# Designing an antibody Fv against an archaeal DUF1697 protein

Target, a DUF1697 domain-containing protein from Archaea: MDRGVAFIRGIGMFGRNNYRKEEILECLDQIKSFRIVGMYGNDNVIFEKEGMHYASAGKAIEDALERKFGKKFYVTTRSISTIKAIAEKFGNQML

Starting antibody Fv: VH: QVQLVQSGAEVKKPGASVKVSCKGSGYTFTNFIIHWVRQAPGQRLEWIGEIDPENGETRYNQKFKGRVTLTVDISASTAYMELSSLRSEDTAVYYCARSLKQLPLLSIWGQGTLVTVSS VL: DVVMTQSPLSLPVTPGEPASISCRSSQSLQESEGYSNLNWYLQKPGQSPQLLIYGMPFRASGVPDRFSGSGSGTDFTLKISRVEAEDVGVYYCMQLLQTPYTFGQGTKVEIK

Structure prediction before any mutation:
Amino acid sequence: MDRGVAFIRGIGMFGRNNYRKEEILECLDQIKSFRIVGMYGNDNVIFEKEGMHYASAGKAIEDALERKFGKKFYVTTRSISTIKAIAEKFGNQML
Amino acid sequence: QVQLVQSGAEVKKPGASVKVSCKGSGYTFTNFIIHWVRQAPGQRLEWIGEIDPENGETRYNQKFKGRVTLTVDISASTAYMELSSLRSEDTAVYYCARSLKQLPLLSIWGQGTLVTVSS
Amino acid sequence: DVVMTQSPLSLPVTPGEPASISCRSSQSLQESEGYSNLNWYLQKPGQSPQLLIYGMPFRASGVPDRFSGSGSGTDFTLKISRVEAEDVGVYYCMQLLQTPYTFGQGTKVEIK
């Protein structure tokens, strides 16, 4: 199991009242190719995948959100190891 | 508004059966797992089992296997828990709760149904 | 079955003070599949349980940031940085590693 982070950006900024954390989780829960672990805020998704490329997971998230909400979203994915390497290189600046 | 509404309180004699209903509204019923949890007076919460309304698949706490049956009526958006061979220790509030399929949050709960088993 | 043990079982607090609730499991809740393995619930008097924390350390929607969850393996903690009057009730941890899913005994938080 590979663990990653998906960073969700929409066209413009998420409006709090338009995209609740639960609605996003419900939408992403229907994706069968990976598993949701949880969310920080309404725009950072922790997921686990088996064999799927991180970019493919990001695309699946983008497509699911677009189907549900009718808007284009931009999703960047990173492995947990990449996030840890960035944090170590830049120290406490990653807060 | 997403909600789960349960059937009313029941009083039963030992040896009888009870069937509690749990009606979901405000969401797509088949997209979520329905769990059943009970709480006897002064006791901790106790998981009974779960059912996936999409395919009818169930998992049971072995403590209740043989006595509990979980079913759904998709057209009515309603889940049911039937508990048979009731004993006095089955006196409890019975809750239904909804979770995501892959991330079991149990984030939406019904109001609870008191089942009292007494001679 | 995985046994969940909470401490303390009763926690009287003064509003504005921090609170800390411990939950221990009889076996590790860490697993490679990454299910949400531990949740925290609050049951306010006369109400159904409500989800506070899931999958450690994720907060449910609408839960204020004074609530936080931490821990790993067999030892987990729920912290309330400043207790408010609306926080009274019984707090339960729940493991979701394997069926039957099991709860701790509960910790009653009350204003002293």
């Amino acid at each position: 199991m590979d663990r990653g982070v998906a960073f969700i950006r929409g066209i413009g900024m998420f409006g709090r009242n338009n995209y609740r954390k639960e609605e996003i989780l419900e939408c992403l829960d229907q994706i069968k190719s990976f598993r949701i672990v949880g969310m920080y805020g309404n725009d950072n998704v922790i997921f686990e995948k088996e064999g799927m490329h991180y970019a493919s997971a990001g695309k699946a998230i983008e497509d699911a959100l677009e189907r549900k909400f009718g808007k284009k979203f931009y999703v960047t994915t990173r492995s947990i190891s990449t996030i840890k390497a960035i944090a170590e290189k830049f120290g406490n600046q990653m807060l | 508004q997403v909600q789960l509404v349960q059937s009313g309180a029941e009083v039963k004699k030992p040896g009888a059966s009870v069937k509690v209903s749990c009606k979901g509204s405000g969401y797509t019923f088949t997209n979520f797992i329905i769990h059943w949890v009970r709480q006897a007076p002064g006791q901790r919460l106790e998981w009974i089992g779960e059912i996936d309304p999409e395919n009818g698949e169930t998992r049971y706490n072995q403590k209740f296997k043989g006595r509990v049956t979980l079913t759904v009526d998709i057209s009515a958006s309603t889940a049911y828990m039937e508990l048979s061979s009731l004993r006095s220790e089955d006196t409890a509030v019975y809750y239904c709760a909804r979770s995501l399929k892959q991330l079991p949050l149990l984030s939406i709960w019904g109001q609870g149904t008191l089942v009292t088993v007494s001679s | 079955d995985v046994v969940m043990t909470q401490s303390p079982l009763s926690l009287p607090v003064t509003p504005g003070e921090p609170a800390s609730i411990s939950c221990r499991s009889s076996q590790s809740l860490q697993e490679s599949e990454g299910y949400s393995n531990l949740n925290w619930y609050l049951q306010k008097p006369g109400q159904s349980p409500q989800l506070l924390i899931y999958g450690m350390p994720f907060r449910a929607s609408g839960v204020p940031d004074r609530f936080s969850g931490s821990g790993s393996g067999t030892d987990f903690t729920l912290k309330i940085s400043r207790v408010e009057a609306e926080d009274v009730g019984v707090y339960y941890c729940m493991q979701l590693l394997q069926t039957p899913y099991t709860f701790g005994q509960g910790t009653k938080v009350e204003i002293k």

The site includes a helical stretch of the target from Lys21 to Gln30, with acidic Glu22, Glu26 and Asp29, and strand residues Val37 to Tyr40 and Ile46. Initially, the heavy variable domain (VH) mainly meets the helix, while the light variable domain (VL) covers the strands and one end of the helix.

Binder residues always carry a VH or VL label and are numbered sequentially along each chain. Unlabelled residues belong to the target. All structures here are computed, so every effect on binding is a prediction rather than a measurement. Each trial is compared with the parent sequence, the best design so far.

## Trial 1

VH Arg98 forms a salt bridge with Glu26, and VL Ser61 hydrogen-bonds to Glu22. What do VH R98Y and VL S61K do?

Prediction: The pair is expected to hurt binding and is dropped. No reliable pose emerges, so losing those polar contacts is only a possible explanation.

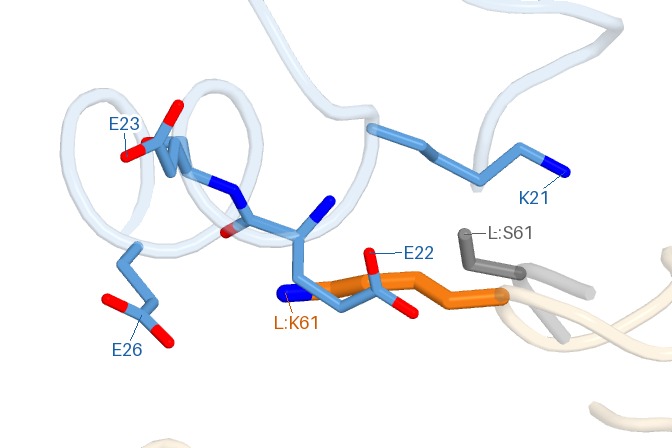
VL S61K overlaid on the parent's pose near Lys21, Glu22, Glu23 and Glu26, with the old side chain gray, the new one orange and target residues blue. These views use one predicted model apiece and draw its polar contacts as dashes; the text goes by what most predictions agree on, which may be fewer bonds.

## Trial 2

VH Phe32 rests against Glu26, and the VL Arg59 backbone hydrogen-bonds to Lys21. How do VH F32H and VL R59Q fare?

Prediction: Predicted affinity rises, and both replacements are kept. Those contacts persist, VH Arg98 gains a salt bridge with Glu22, and VH Leu103 reaches Ile36, although VL Ser61 loses its bond to Glu22. Polar histidine may suit the acidic helix, or glutamine may ease repulsion near Lys21.

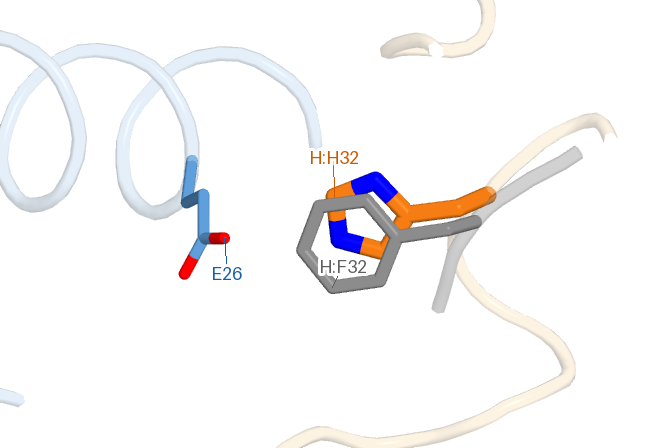
VH F32H beside Glu26.

## Trial 3

VH Asn31 touches Gln30, VL Glu33 forms a salt bridge with Lys84, and VL Pro57 meets Tyr40. What follows from VH N31Q with VL E33Y and P57F?

Prediction: The calculation disfavors this set, and the parent sequence stays. The pose is uncertain, but the lost charge pair or added bulk could be responsible.

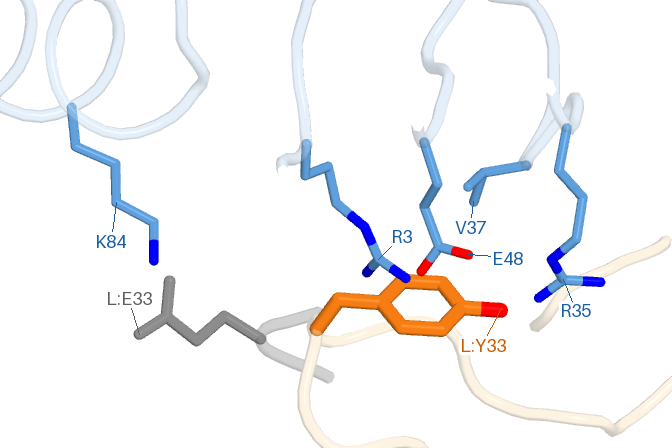
VL E33Y overlaid on the parent's pose, with Arg3, Arg35, Glu48 and Lys84.

## Trial 4

VH Leu100 lies against Leu25, Glu26 and Asp29, while VL Phe58 covers Val37 to Tyr40 and Ile46. What happens with VH L100Y and VL F58V?

Prediction: Predicted affinity falls sharply, and neither is kept. The binder cannot be placed confidently. Tyrosine may crowd the helix, and valine may be too small to cover the strands.

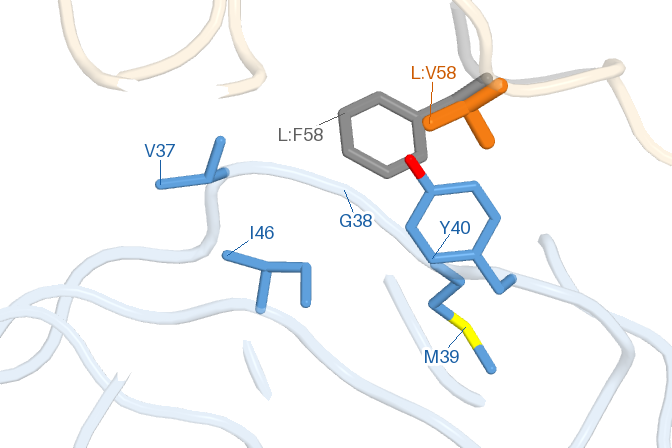
VL F58V overlaid on the parent's pose, with Val37 to Tyr40 and Ile46.

## Trial 5

VH Ser107 grazes Glu22, and VL Asn37 has no steady target contact. What is the effect of VH S107D and VL N37R?

Prediction: The pair is predicted to boost binding greatly and joins the parent sequence. VH Asp107 still only grazes Glu22, and VL Arg37 sits near the similarly charged Arg35, so their own contacts do not explain the gain. The effect may be indirect: hydrogen bonds appear from VH Asn31 to Glu26 and from VL Ser32 to Glu48, while VH Arg98 loses its bridge to Glu26.

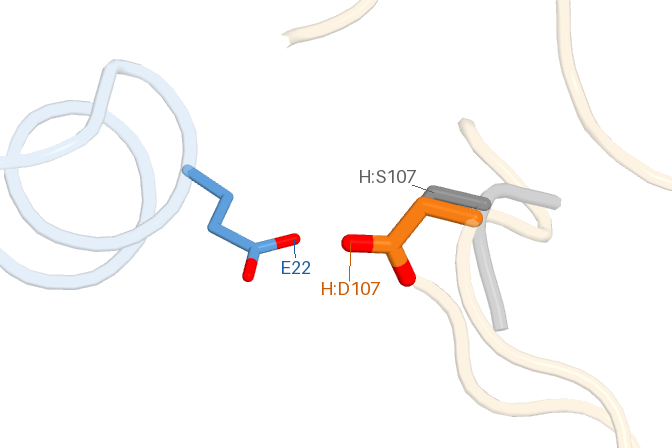
VH S107D beside Glu22.

## Trial 6

The VL Glu33 backbone now hydrogen-bonds to Arg3, and VL Tyr35 contacts Arg3, Val37 and Ile46. How do VL E33W and Y35V compare?

Prediction: Expected binding is about the same, so the parent sequence stays. VL Trp33 adds contacts with Met1, Asp2 and Glu48, but VL Val35 reaches only Val37, and VL Ser32 loses its bond to Glu48. Gains and losses may cancel.

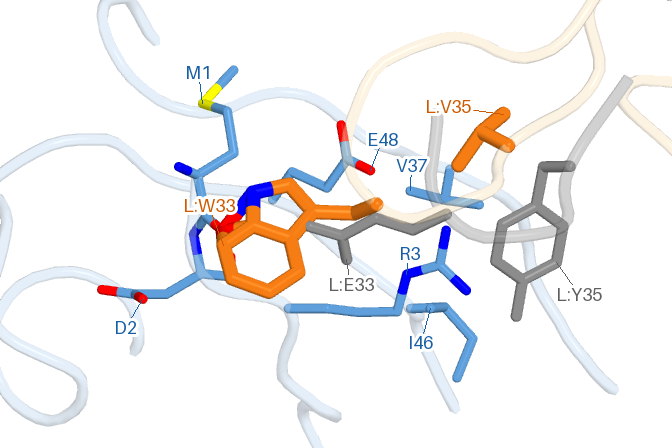
VL E33W and Y35V with Met1, Asp2, Arg3, Val37, Ile46 and Glu48.

## Trial 7

VL Glu31 forms a salt bridge with Arg35, VL Tyr35 contacts Arg3, Val37 and Ile46, and VL Pro57 now just brushes Tyr40. What do VL E31Y, Y35F and P57I do?

Prediction: This variant is more likely to bind, by the model, and becomes the parent sequence. VL Tyr31 gives up the salt bridge, VL Phe35 retains Arg3 and Val37, and VL Ile57 settles against Tyr40. Elsewhere, VL Ser61 gains hydrogen bonds to Lys21 and Glu22, and VL Arg37 is no longer close to Arg35. Better nonpolar packing and less repulsion may both contribute.

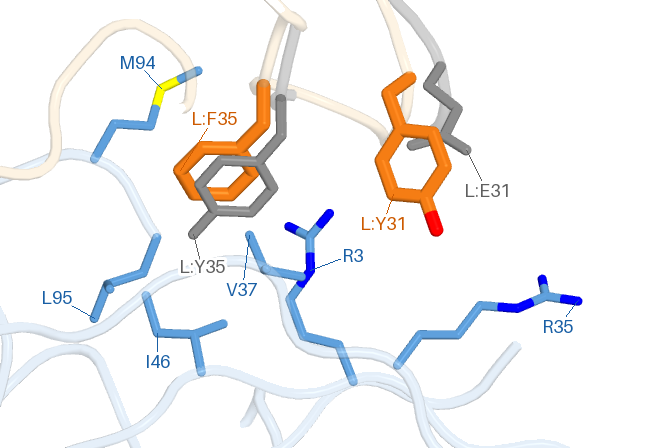
VL Y35F and E31Y with Arg3, Arg35, Val37 and Ile46.

## Trial 8

VH Asn31 hydrogen-bonds to Glu26 and touches Gln30, while VL Phe58 spans Val37 to Tyr40 and Ile46. What comes of VH N31K and VL F58L?

Prediction: These replacements are predicted to diminish binding and are dropped. VH Lys31 touches the same residues without the hydrogen bond, and VL Leu58 reaches only Gly38 and Tyr40. Either loss could matter.

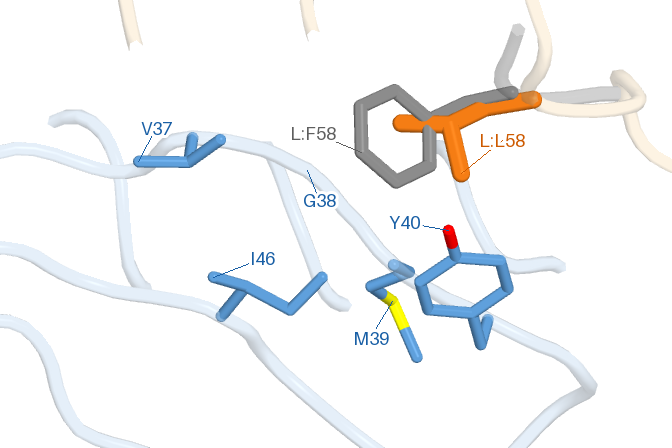
VL F58L with Val37 to Tyr40 and Ile46.

## Trial 9

VH Leu100 sits on the helix, VH Gln102 hydrogen-bonds with Asp29, and VL Phe35 touches Arg3 and Val37. How do VH L100Q and Q102S with VL F35E fare?

Prediction: The calculation strongly disfavors them, and none is kept. There is no dependable pose to inspect, but making two hydrophobic contact residues polar plausibly costs packing.

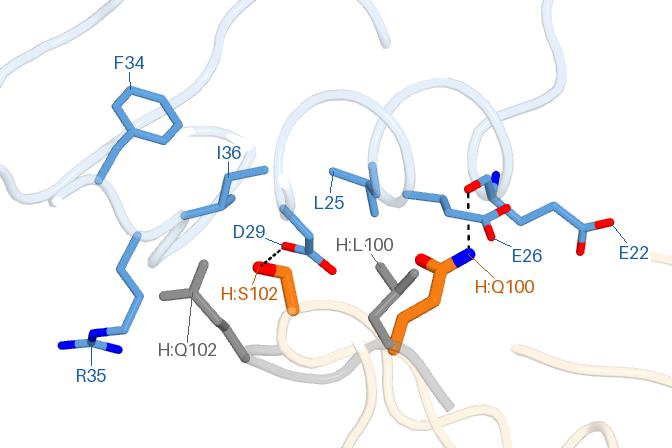
VH L100Q and Q102S with Leu25, Glu26, Asp29 and nearby target residues.

## Trial 10

VL Phe58 covers the strands, and VL Ala60 lightly touches Lys21 and Glu22. What happens with VL F58L and A60F?

Prediction: Predicted affinity falls, so the parent sequence stands. VL Phe60 rests on Glu22, but VL Leu58 again misses Val37, Met39 and Ile46. Neighboring VL Tyr54 and VL Ile57 also lose packing, suggesting a looser fit on the strands.

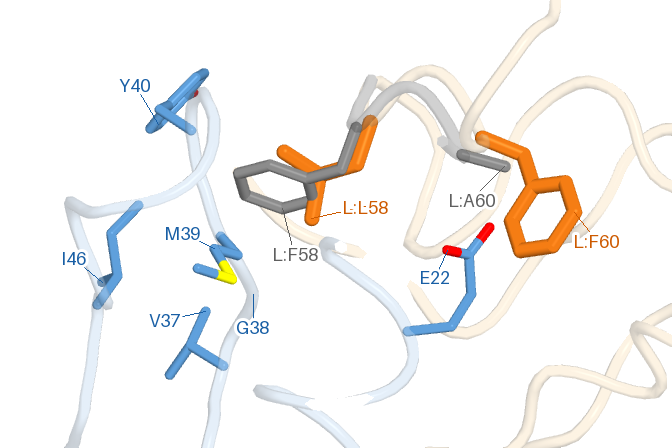
VL F58L and A60F with Glu22, Val37 to Tyr40 and Ile46.

## Trial 11

VH Leu100 contacts Leu25, Glu26 and Asp29, VH Asp107 now lies against Glu22, and VL Ile57 meets Tyr40. What follows from VH L100M and D107N with VL I57P?

Prediction: The set is expected to hurt binding badly and is dropped. VH Met100 keeps leucine's partners, but VH Asn107 and VL Pro57 only skim theirs, and VH Asn31 loses Glu26. Several weakened contacts may add up, though they do not clearly explain so large a fall.

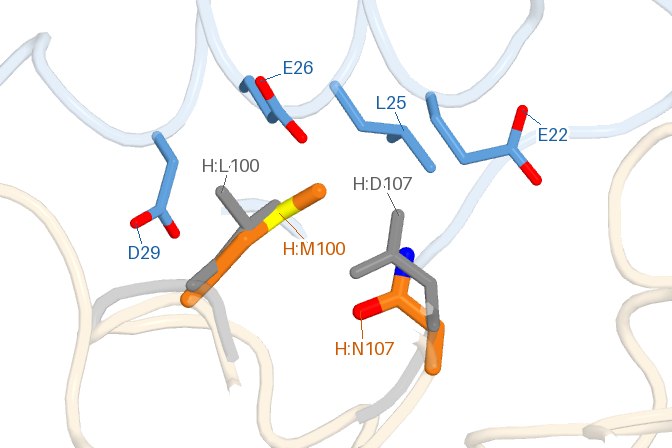
VH L100M and D107N with Glu22, Leu25, Glu26 and Asp29.

## Trial 12

VH Leu105 grazes Glu22 and Leu25, and VL Phe58 lies across the strands. What do VH L105I and VL F58L do?

Prediction: By the model, this variant is less likely to bind, and it is set aside. VH Ile105 makes no steady contact, and VL Leu58 holds only Gly38 and Tyr40. The same shrunken footprint in trials 8 and 10 points to the ring's value, although VL F58L always came with another replacement.

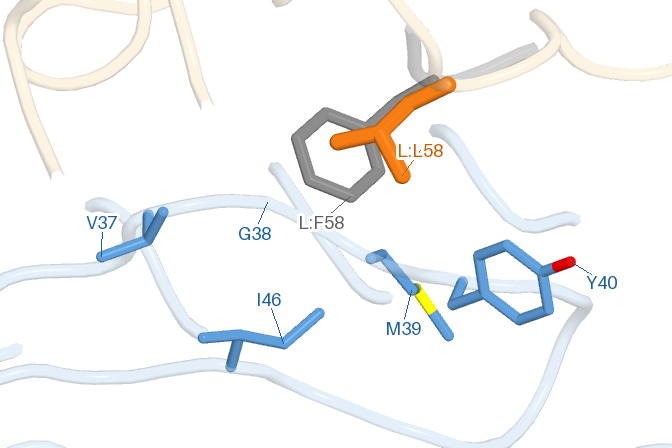
VL F58L beside Val37 to Tyr40 and Ile46.

## Trial 13

VL Ser32 hydrogen-bonds to Arg3 and Glu48, VL Gly34 has no steady contact, and VL Ala60 brushes Lys21 and Glu22. How do VL S32A, G34R and A60T compare?

Prediction: They are predicted to diminish binding and are not kept. VL Ala32 lacks the hydroxyl for those bonds, VL Arg34 approaches positive Lys84, and VL Thr60 only grazes Glu22. Lost hydrogen bonds and added repulsion are plausible causes.

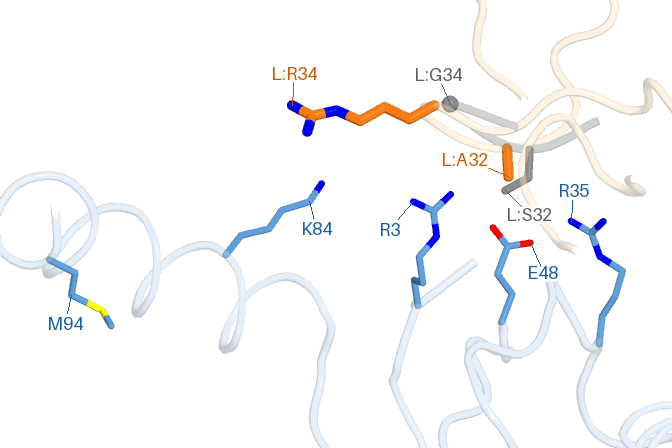
VL S32A and G34R with Arg3, Arg35, Glu48 and Lys84.

## Trial 14

The VL Glu33 backbone bonds to Arg3, VL Phe35 contacts Arg3 and Val37, and VL Ala60 skims Lys21 and Glu22. What comes of VL E33D, F35N and A60F?

Prediction: Predicted affinity falls steeply, leaving the parent sequence in place. VL Asp33 keeps the backbone bond, VL Asn35 bonds to Arg3 and touches Val37, and VL Phe60 meets Glu22. The new contacts may not repay the missing ring at VL 35 or the packing lost by VH Leu103, VH Asp107 and VL Ile57.

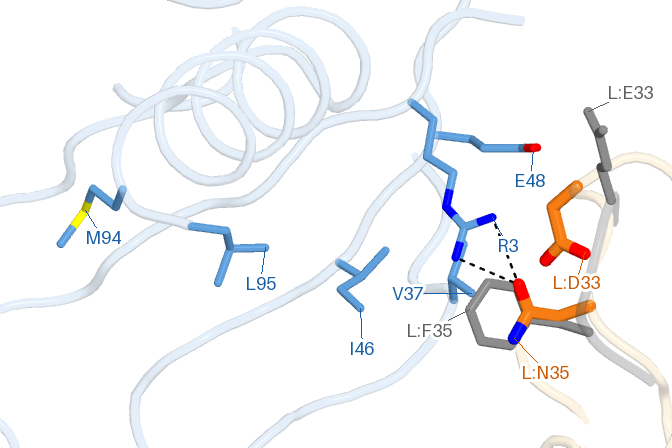
VL F35N and E33D with Arg3, Val37, Ile46 and Glu48.

## Trial 15

VH Thr28 grazes Glu26 and Lys68, while VH Gln102 bonds with Asp29 through both backbone and side chain. What is the effect of VH T28N and Q102N?

Prediction: Predicted affinity hardly moves, and neither is adopted. VH Asn28 still brushes Glu26, and VH Asn102 keeps only its backbone bond to Asp29. That bond may matter more than glutamine's reach.

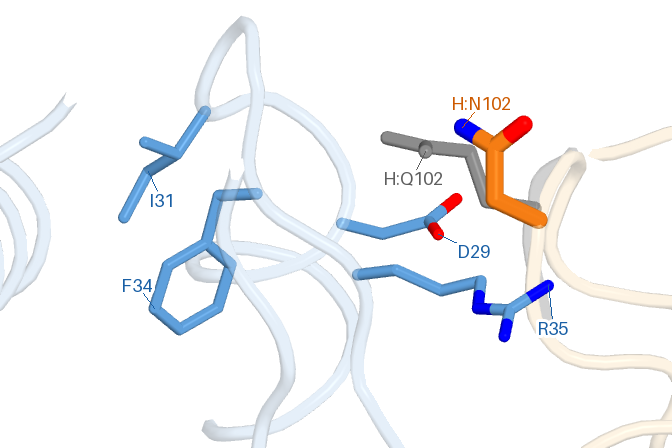
VH Q102N with Asp29, Ile31, Phe34 and Arg35.

## Trial 16

VH Asp107 contacts Glu22, and VL Ile57 contacts Tyr40. How do VH D107N and VL I57P fare as a pair?

Prediction: They are expected to hurt binding and are dropped. Both contacts become marginal, and VH Asn31 loses Glu26, which may explain the decline. Trial 11 differed only by VH L100M and fared worse still, suggesting that branched leucine fits the helix better than flexible methionine.

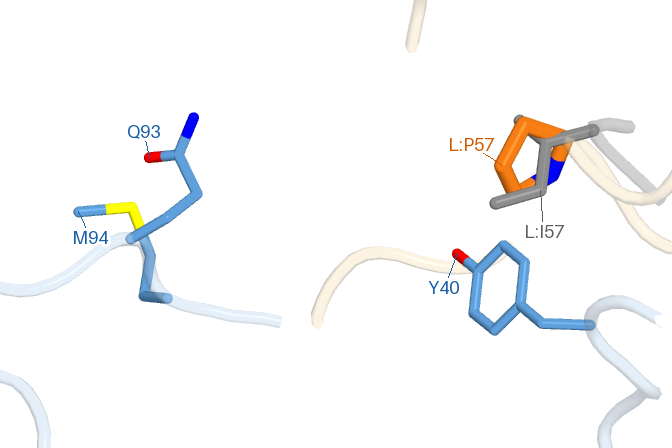
VL I57P with Tyr40, Gln93 and Met94.

## Trial 17

VH Leu100 rests on Leu25, Glu26 and Asp29, and VL Phe58 on the strands. What happens with VH L100K and VL F58T?

Prediction: The variant is far less likely to bind, by the model, and is discarded. Its pose is unresolved. Although lysine complements the helix's charge, losing hydrophobic surface at both positions probably outweighs any attraction.

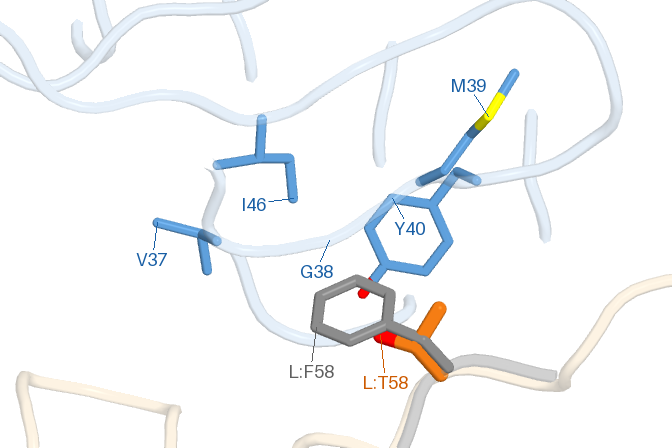
VL F58T overlaid on the parent's pose, with Val37 to Tyr40 and Ile46.

## Trial 18

VH Asp107 lies against Glu22, and VL Ala60 lightly touches Lys21 and Glu22. What do VH D107N and VL A60L do?

Prediction: The calculation shows no clear preference, so the parent sequence stays. VL Leu60 packs against Glu22, VH Asn107 only grazes it, and VH Asn31 loses Glu26 and Gln30. This hints that VL I57P contributed to the decline in trial 16, though VL Leu60 may instead be offsetting a cost of VH D107N.

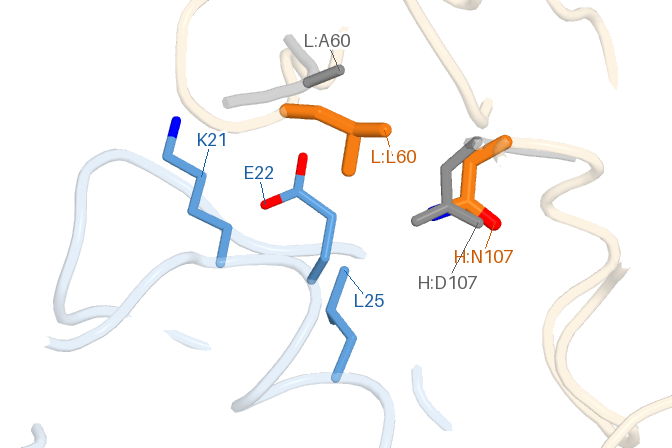
VL A60L and VH D107N with Lys21, Glu22 and Leu25.

## What this target wants from a binder

The best design comes from trial 7 and is predicted to bind far better than the start. It carries VH F32H and S107D with VL E31Y, Y35F, N37R, P57I and R59Q.

Final sequence: VH: QVQLVQSGAEVKKPGASVKVSCKGSGYTFTNHIIHWVRQAPGQRLEWIGEIDPENGETRYNQKFKGRVTLTVDISASTAYMELSSLRSEDTAVYYCARSLKQLPLLDIWGQGTLVTVSS VL: DVVMTQSPLSLPVTPGEPASISCRSSQSLQYSEGFSRLNWYLQKPGQSPQLLIYGMIFQASGVPDRFSGSGSGTDFTLKISRVEAEDVGVYYCMQLLQTPYTFGQGTKVEIK

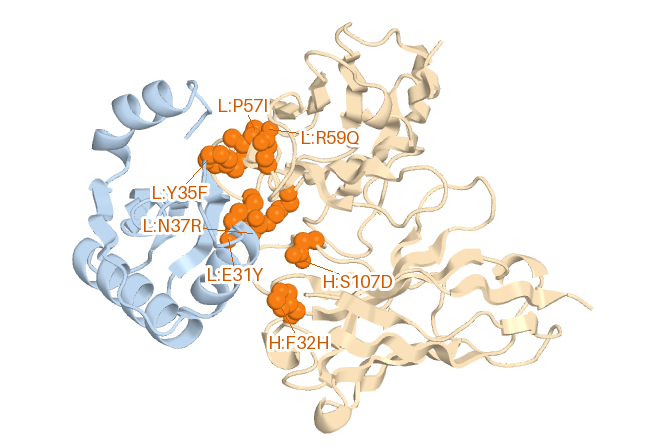
The final complex, with the target pale blue, the binder pale orange and side chains that differ from the start as orange spheres.

Because replacements came in groups, preferences at single positions are inferences. On the helix, the predictions favor leucine at VH 100, supported by backbone hydrogen bonds from VH 101 to 103 to Asp29 and by polar VH Asn31 and VH His32 at Glu26. VL Gln59 and VL Ser61 add hydrogen bonds at Lys21 and Glu22.

On the strands, they favor broad nonpolar coverage: phenylalanine at VL 58, isoleucine at VL 57 and an aromatic ring at VL 35, with the VL Ser32 hydroxyl linking Arg3 and Glu48. Charge matching alone is a poor guide, since VH Asp107 and VL Arg37 arrived with the largest predicted gain despite lying near like charges.

The predictions argue against replacing VH Leu100, even with methionine, shrinking VL Phe58, or trading the ring at VL 35 for a small polar or acidic side chain.